Scientist: This site on a Kitasatospora NUDIX domain-containing protein mixes greasy side chains with acidic ones and exposed loop backbone. How can a nanobody cover the nonpolar surface while satisfying the polar groups?

The target is: MRAPARRSPGPSHDTGPGLHLSTPGGARASPGTKTPPGPTCPEQAPRTDPAEEPWAPHPATSYVLCTDPGDRLLIVQAAGIGTWHLPGGVVEAGESPLDAVRREAREELGLVLDLVPDDLLGTEWAQARREGARDRIVFLWAGPMLSAADTDRIALQERELSAWRWADTGEAQRLLHPAVAARIRTPLQWPGRVTYQETRNGRTDPP

The starting nanobody is: QVQLQESGGGLVQAGGSLRLSCAASGNIDDILSLGWYRQAPGKEREFVAAINTLGRTAYADSVKGRFTISRDNAKNTVYLQMNSLKPEDTAVYYCASGSLEYWGQGTQVTVSS

A model of the two together, with the target as the first chain:
């Protein structure tokens, strides 16, 4: 029993907004319109409503893999649901995925991480796991190798997280959601290069 | 089974340099880091340096600024560049996984004054 685990209440990192399931009852689109002209991206075309853009509004999420000298991974537990995941969260308006993971590490753990673009381990398109949820673009970052002094300074954000701990690879496989465990498998292998992955119905791309 | 093989040890004068290598083979999927430990006669084995699959490094205070650990991803090999060597660096140097489950056989480094 090596890493301390602290329990505190707080919101989940991976839970999307809007668990309320609304019946679709809005006005129907007008499907009988003619085929639109080919795609046009005018540089200065006036825009009256961003929601009229044809692009899918995928949220981005950004997470960090921190390690220790003993080959363990830093994992955090969402308050309420109690699931284990990586430090990180949703990319907010006005910030990049790198900005987001820096902010989340500071907010969730009180850690200041000097991450740079070359620390990117991979990206993933993750299909929504339930009806009404949105597909996500996931960014995964290489965190530092943390010392005991670093972890002694962790200040857990108790509104969102109930605990953090070190987990070896076997513990991480058991504790993390299977999609998260699959996400980190290839980036942790030697040699590490930036990867792109897709997850459908909870499964990573076929071998 | 994982095998770790060190090489590059030898005799060197104080102020000199050596480069150690550690080649890893076998089922290395669960090894997240490789590092160097050393043991001088009559002393306990001590940590020297480590590097992980994410490229992060750690060093003992006694070697910071003099030793550099690096990796060659294509060869599954980790290197320890030892500069400005001192007689107190004389030891058997071992390569090990971060979990300390796997160890090499060791390579002798001797620094003469």
């Amino acid at each position: 029993m090596r890493a301390p685990a602290r329990r505190s209440p707080g919101p989940s990192h991976d839970t999307g907004p809007g668990l309320h399931l609304s019946t679709p009852g809005g006005a129907r689109a007008s499907p009988g319109t003619k085929t639109p002209p080919g795609p046009t991206c005018p540089e200065q075309a006036p825009r009256t409503d961003p929601a009229e853009e044809p692009w899918a509004p995928h949220p981005a999420t950004s997470y960090v893999l921190c390690t220790d000298p003993g080959d363990r991974l830093l994992i955090v537990q969402a308050a309420g649901i109690g699931t284990w995941h990586l430090p990180g969260g949703v990319v907010e308006a006005g910030e990049s995925p790198l900005d987001a993971v820096r902010r989340e590490a500071r907010e969730e753990l009180g850690l200041v991480l000097d991450l740079v673009p070359d620390d990117l381990l991979g990206t993933e398109w993750a299909q929504a796991r339930r009806e009404g949820a949105r597909d996500r673009i996931v960014f995964l970052w290489a965190g530092p190798m943390l010392s005991a002094a670093d972890t002694d300074r962790i200040a857990l954000q108790e509104r969102e997280l109930s605990a953090w701990r070190w987990a070896d690879t076997g513990e991480a496989q058991r504790l993390l959601h299977p999609a998260v465990a699959a996400r980190i498998r290839t980036p942790l292998q030697w040699p590490g290069r930036v990867t792109y992955q897709e997850t459908r119905n909870g499964r990573t791309d076929p071998p | 089974q994982v095998q770790l093989q060190e090489s590059g040890g030898g005799l060197v004068q104080a102020g000199g340099s050596l480069r150690l290598s550690c080649a890893a083979s076998g089922n290395i999927d669960d090894i997240l880091s490789l590092g160097w430990y050393r043991q001088a006669p009559g002393k306990e084995r001590e940590f020297v340096a480590a590097i992980n699959t994410l490229g992060r490094t750690a060093y003992a205070d006694s070697v910071k600024g003099r030793f550099t650990i690096s990796r060659d991803n294509a060869k599954n090999t980790v290197y320890l560049q030892m500069n400005s060597l001192k007689p107190e660096d004389t030891a058997v140097y071992y390569c090990a996984s971060g979990s300390l489950e796997y160890w090499g056989q060791g390579t002798q480094v001797t620094v003469s004054s």

Colleague: We can compare mutations, though every structure and outcome here is computed, not measured. Numbering runs sequentially along each chain rather than by an antibody scheme.

Scientist: The first round is Ser99→Asp in the binder's CDR3, where serine grazes the target's Gly70 and Asp71. How does the interaction change?

Colleague: It is predicted to be greatly diminished. Asp99 sits near the target's Asp71, so charge repulsion is the likely cause. Binder Val78 also loses contact with target Trp190. The start remains the running best.

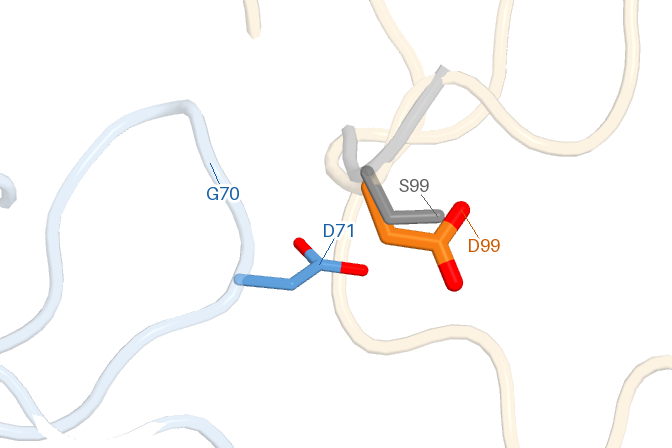
Ser99→Asp beside Gly70 and Asp71, with the old side chain gray, the new one orange and target residues blue. These views use one predicted model apiece and draw its polar contacts as dashes; the discussion ignores those that don't recur across predictions.

Scientist: Next come Asp30→Arg, Ile31→His and Leu32→Trp in CDR1. The first two positions only brush the target, while Leu32 rests against its Asp71, Leu73, Thr169 and Leu188. What happens to affinity?

Colleague: Predicted affinity drops. Trp32 keeps a backbone hydrogen bond to Asp71 but loses leucine's packing, and its mutated neighbours offer little contact. The pose shifts, perhaps because tryptophan is too bulky, though no single mutation can be blamed.

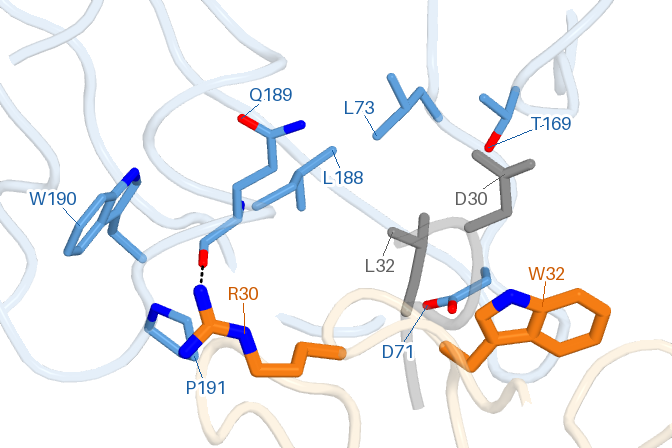
Leu32→Trp and Asp30→Arg, with target Asp71, Leu73, Thr169 and Leu188.

Scientist: Back to Ser99 and its faint contact with target Gly70 and Asp71. Is Ser99→Thr a stronger binder, a weaker one, or no change?

Colleague: A stronger binder in the prediction, and the new running best. Thr99 packs against Asp71, and binder Ala58 gains contact with target Met145. The extra methyl probably adds surface without adding charge.

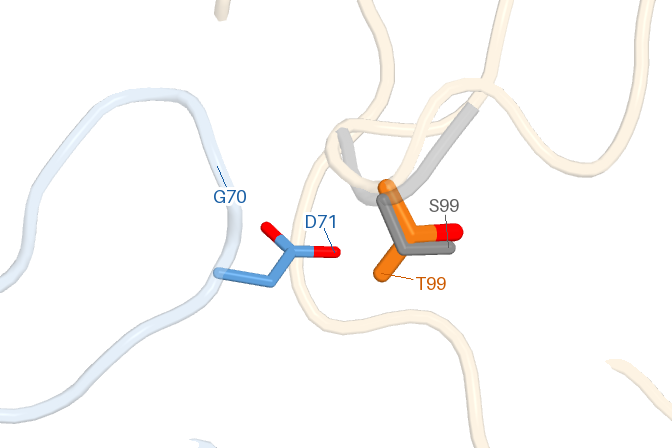
Ser99→Thr beside target Gly70 and Asp71.

Scientist: Now Ile28→Leu, Leu32→Met and Thr53→Met. Ile28 skims target Trp190, and Leu32 meets Asp71, Thr169 and Leu188. Thr53, in CDR2, hydrogen-bonds to the target's Pro187 backbone and lies along Leu188 to Trp190. Does binding go down?

Colleague: Yes, predicted binding falls sharply. Both methionines find packing, but Leu28 has no stable contact and position 53 loses its hydrogen bond. Removing that hydroxyl may contribute, though the mutations are not separated.

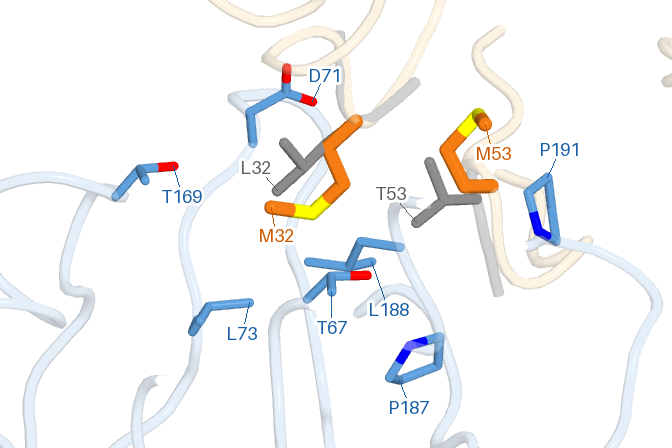
Leu32→Met and Thr53→Met, with target Asp71, Pro187, Leu188 and Pro191.

Scientist: Gly98 in CDR3 lightly touches target Pro69, Gly70 and Asp71. Weaker or stronger with Gly98→Ala?

Colleague: Much weaker, as modelled, with no reliable placement of the binder. There may be no room for a methyl, or the loop may need glycine's backbone freedom.

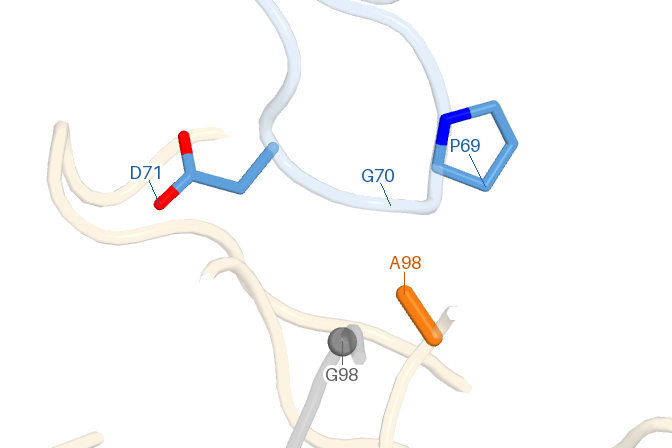
Gly98→Ala near target Pro69, Gly70 and Asp71.

Scientist: Ala58 in CDR2 sits against target Met145. How does Ala58→Leu alter the interaction?

Colleague: The computed interaction is essentially unaltered, so alanine stays. Leucine reaches target Pro69 and Ser147 too, but binder Thr53 and Leu54 lose some packing, which may cancel the gain.

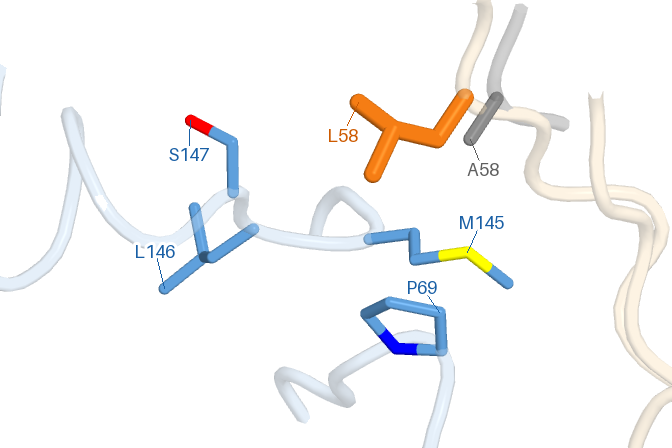
Ala58→Leu with target Pro69, Met145 and Ser147.

Scientist: Suppose Ala58→Leu comes with Ser33→Thr and Arg56→Lys. Ser33 in CDR1 hydrogen-bonds to target Asp71. Arg56 in CDR2 forms a salt bridge with target Asp119 and hydrogen-bonds to the backbone of Ala142 and Gly143. What does that do to affinity?

Colleague: It raises predicted affinity, and all three enter the running best. Thr33 keeps the Asp71 bonds and adds Pro69, Lys56 keeps the salt bridge without the backbone bonds, and Leu58 spans Pro69, Met145 and Ser147. The pose shifts, bringing binder Ala50 onto Met145 while Leu32, Thr53 and Thr99 shed some packing. Since Leu58 alone makes little difference, the gain seems to need at least one of its companions.

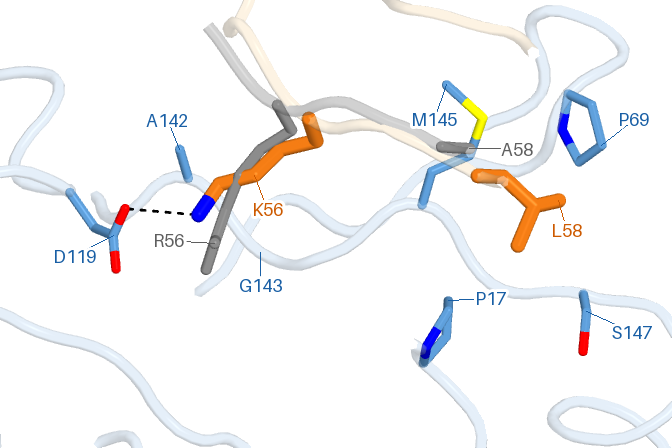
Arg56→Lys and Ala58→Leu, with target Pro69, Asp119, Ala142 and Met145.

Scientist: Binder Asp30 only just reaches target Asp71. Where does Asp30→Ser fall: stronger, weaker or no change?

Colleague: No real change is predicted, and it is not kept. Serine is equally marginal, suggesting that this position contributes little.

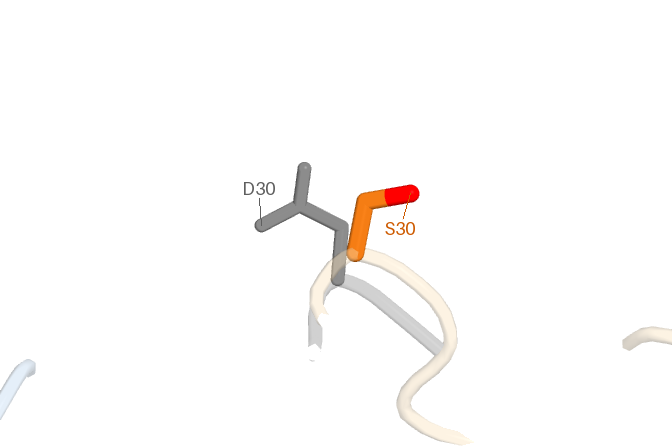
Asp30→Ser, with no target residue near enough to draw.

Scientist: Thr57 in CDR2 grazes target Met145. Does binding go down with Thr57→Ser?

Colleague: No, it is expected to stay about level. Serine grazes Met145 too, so the methyl appears dispensable.

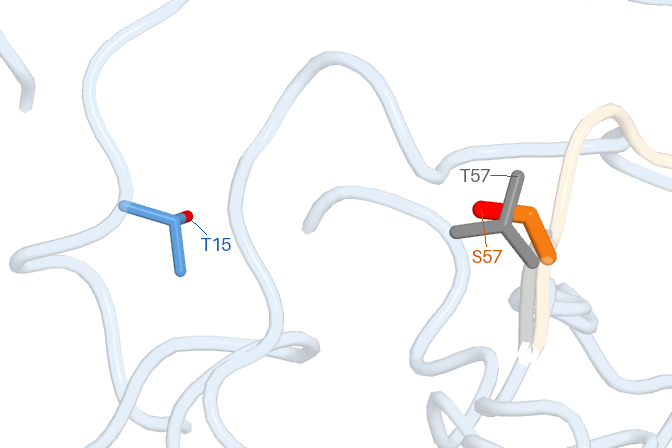
Thr57→Ser with target Thr15.

Scientist: And Thr57→Lys, at that same slight contact: weaker or stronger?

Colleague: Neither, by the prediction. Lysine still hardly meets Met145, and its charge apparently finds no partner. Threonine stays.

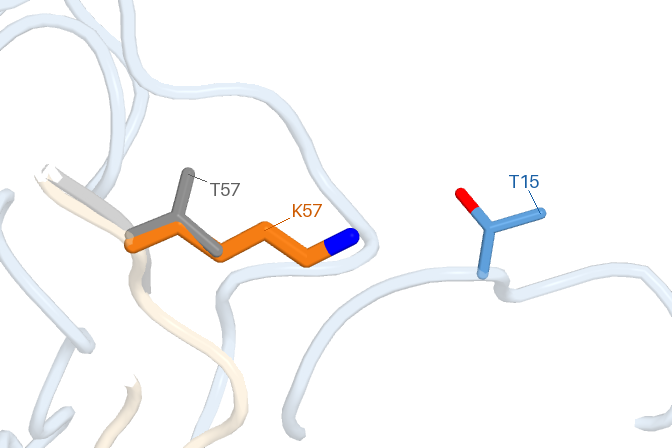
Thr57→Lys with target Thr15.

Scientist: This round combines Ile31→Arg, Thr57→Tyr and Leu58→Tyr. Ile31 and Thr57 are at the interface's fringe, while Leu58 covers target Pro69, Met145 and Ser147. How does the interaction respond?

Colleague: The modelled interaction is greatly diminished, and the binder sits differently. Arg31 meets target Pro191, Tyr57 brushes Arg6, and Tyr58 trades leucine's packing for a hydrogen bond to the Met145 backbone. That lost packing could matter, but any of the three may contribute.

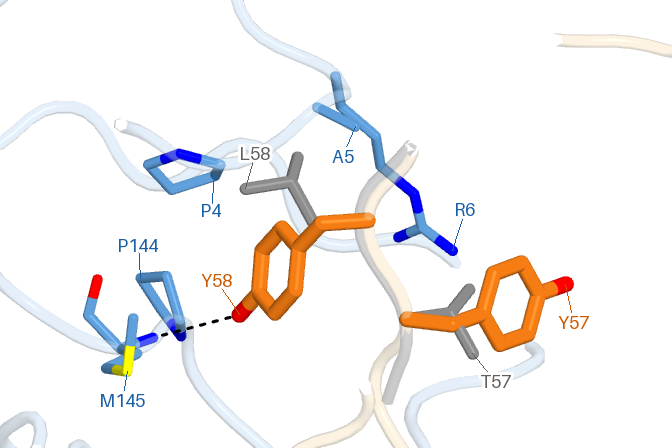
Leu58→Tyr and Thr57→Tyr, with the old binder laid onto the new pose, near target Arg6, Pro144 and Met145.

Scientist: What does Thr57→Met do to affinity, given threonine's glancing contact with target Met145?

Colleague: It leaves computed affinity about unchanged and is not adopted. Methionine engages no further, which fits a position that contributes little to the interface.

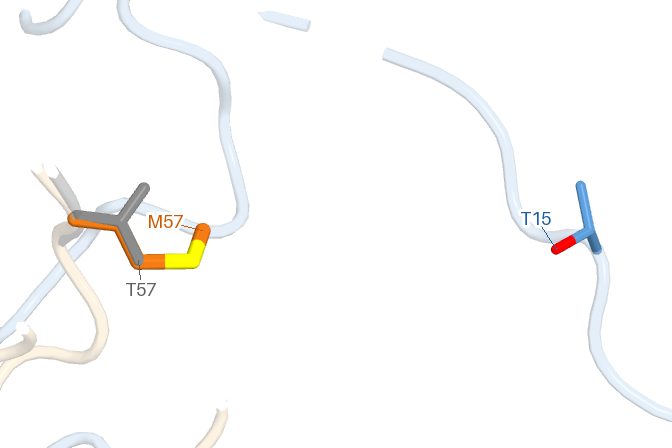
Thr57→Met with target Thr15.

Scientist: Consider Leu32→Ile, Thr33→Ser and Thr53→Ile. On the target, Leu32 contacts Asp71 and Leu188, Thr33 bonds to Asp71 and touches Pro69, and Thr53 now only skims Leu188 and Pro191. Stronger, weaker or no change?

Colleague: No appreciable change is predicted, so the running best stands. Ile32 preserves leucine's contacts, Ser33 holds Asp71 but loses Pro69, and Ile53 leans on Leu188. Small gains and losses may balance.

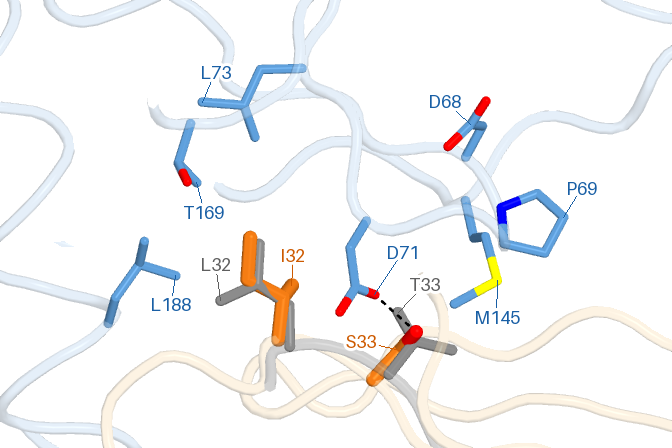
Leu32→Ile and Thr33→Ser, with target Pro69, Asp71 and Leu188.

Scientist: Within CDR2, take Ile51→Phe, Asn52→Leu and Thr53→Trp. Ile51 and Thr53 make slight contact, while Asn52 hydrogen-bonds to target Thr67 and rests on Met145. Does binding fall?

Colleague: Yes, steeply in the prediction, and no dependable pose emerges. Crowding by two large rings or loss of the asparagine's hydrogen bond could be responsible, but there are no contacts to judge by.

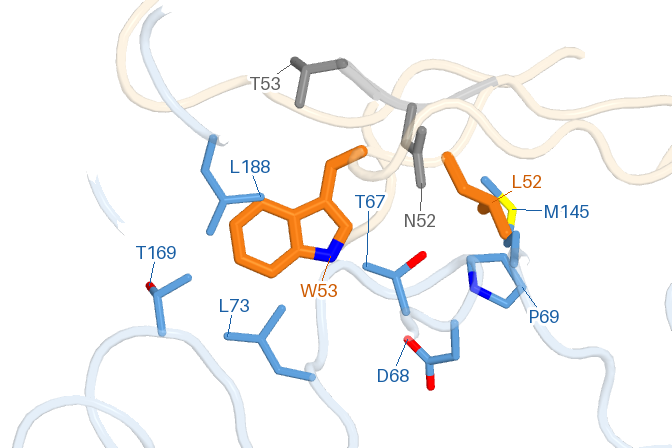
Thr53→Trp and Asn52→Leu, laid onto the earlier design's pose, near target Thr67, Met145 and Leu188.

Scientist: What about Ile51→Val, Thr57→Ile and Leu58→Val? The first two positions brush target Met145, and Leu58 spans Pro69, Met145 and Ser147. Weaker or stronger?

Colleague: Far weaker, as computed. Val51 stays marginal, Ile57 makes no lasting contact, and Val58 retains only Met145, which binder Ala50 no longer packs against. Valine may be too short at 58, though alanine there earlier matches leucine, so reach alone cannot explain the drop.

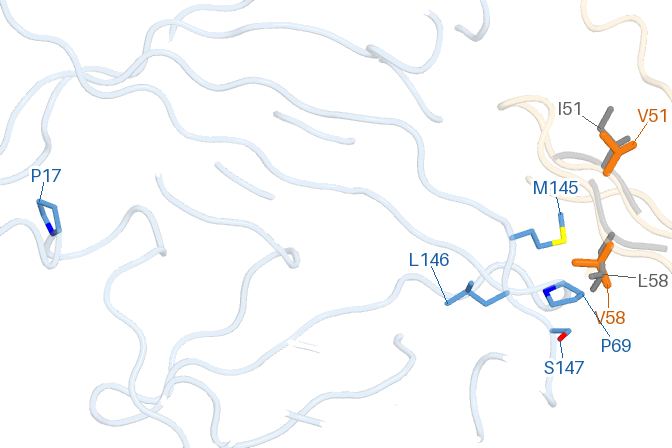
Leu58→Val and Ile51→Val, with target Pro69, Met145 and Ser147.

Scientist: How does Asn52→Gln alone alter the interaction, where asparagine bonds to target Thr67 and touches Met145?

Colleague: The predicted interaction is diminished. Glutamine keeps both contacts, but binder Leu54 loses target Ala142. The extra methylene may nudge the loop out of place.

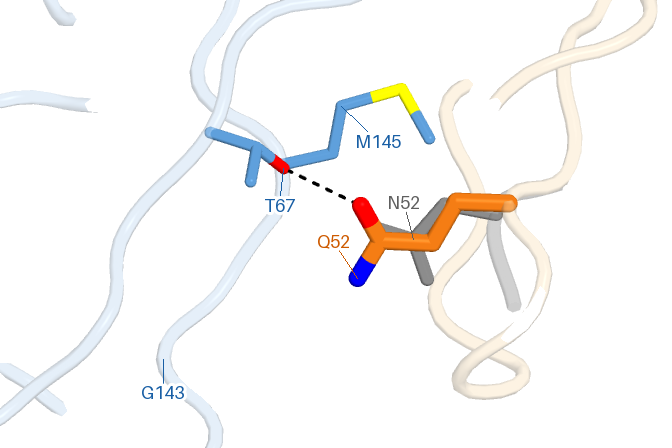
Asn52→Gln with target Thr67, Gly143 and Met145.

Scientist: Now Thr33→Tyr, Leu54→Arg and Gly98→Asn. Thr33 engages target Asp71 and Pro69, both of which Gly98 grazes. Leu54, in CDR2, nestles among target Leu121, Ala142 and Leu188. What happens to affinity?

Colleague: Expected affinity is much lower, with no trustworthy pose. Arginine would put charge into a nonpolar patch, and the other two could crowd Asp71, but their shares are unknown.

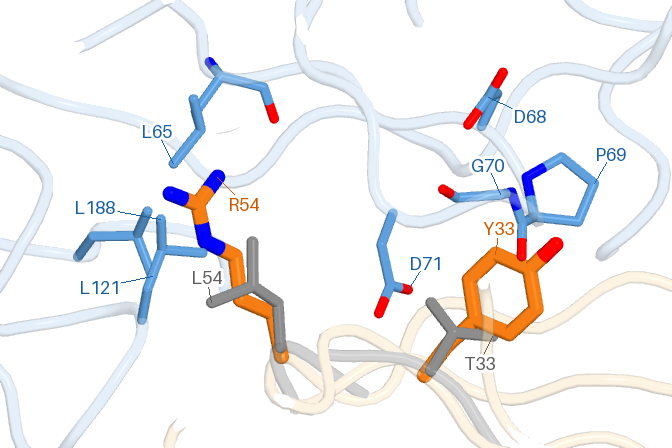
Leu54→Arg and Thr33→Tyr, laid onto the earlier design's pose, near target Leu65, Asp71, Leu121 and Leu188.

Scientist: Take Leu32→Ile, Thr33→Ser and Thr53→Ser. On the target, Leu32 meets Asp71 and Leu188, Thr33 holds Asp71 and Pro69, and Thr53 skims Leu188 and Pro191. Stronger, weaker or no change?

Colleague: A stronger binder is predicted, and it becomes the running best. Ile32 packs much as leucine does, and Ser33 keeps the Asp71 bonds. Ser53 hydrogen-bonds to the target backbone at Pro187 and Leu188 and lies against Leu188 and Trp190. Binder Ile31 and Leu34 also gain Trp190, with Ile31 adding a backbone hydrogen bond. The otherwise identical Ile53 variant brings no gain, so Ser53 makes the difference in this setting, probably because a small polar side chain lets the loops approach.

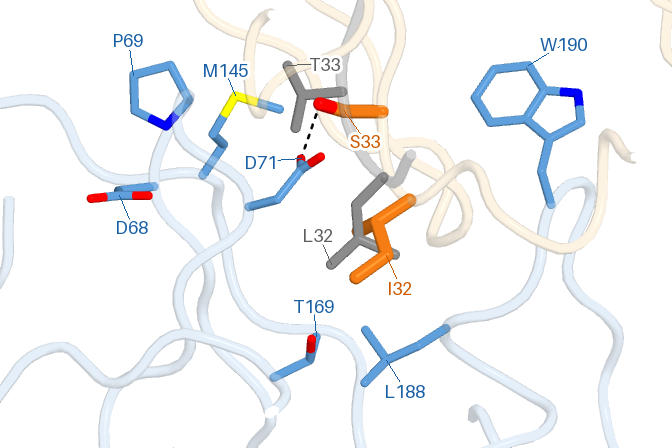
Leu32→Ile and Thr33→Ser, with target Pro69, Asp71, Leu188 and Trp190.

Scientist: Which design is best overall?

Colleague: That one, carrying Leu32→Ile, Thr53→Ser, Arg56→Lys, Ala58→Leu and Ser99→Thr, with position 33 back to serine. It is predicted to bind far better than the start, with a confidently modelled interface.

Its sequence is: QVQLQESGGGLVQAGGSLRLSCAASGNIDDIISLGWYRQAPGKEREFVAAINSLGKTLYADSVKGRFTISRDNAKNTVYLQMNSLKPEDTAVYYCASGTLEYWGQGTQVTVSS

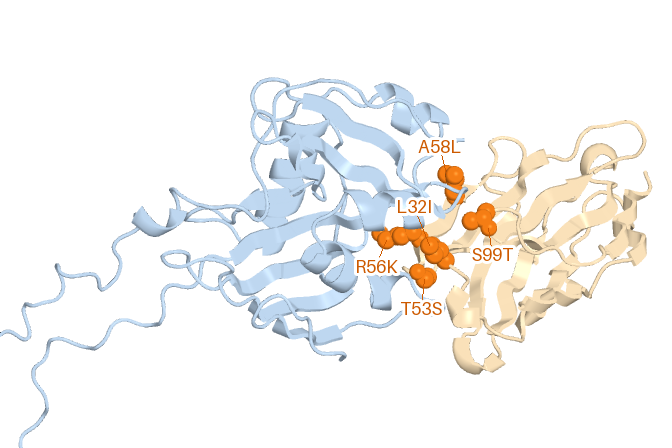
The whole final complex, with the target pale blue, the binder pale orange and side chains that differ from the start as orange spheres.

Scientist: So what does this target want from a binder?

Colleague: The predictions favor small, uncharged binder residues around target Asp71: Ser33, Gly98 and Thr99. They favor Asn52 bonding to target Thr67, Ser53 bonding to the backbone of Pro187 and Leu188, and a positive residue at 56 facing Asp119. Aliphatic side chains supply packing, with Ile32 on target Leu188, Leu54 among Leu65, Leu121 and Ala142, and Leu58 across Pro69 and Met145. Target Trp190 is met by the binder's Ile31 and Leu34, along with framework Arg71 and Val78.

Single mutations at binder positions 30 and 57 offer little. The predictions argue against negative charge at 99 and against enlarging Gly98 or Asn52. Less certainly, because those mutations come in groups, they discourage aromatic bulk at 32, 33, 53 or 58 and charge at 54.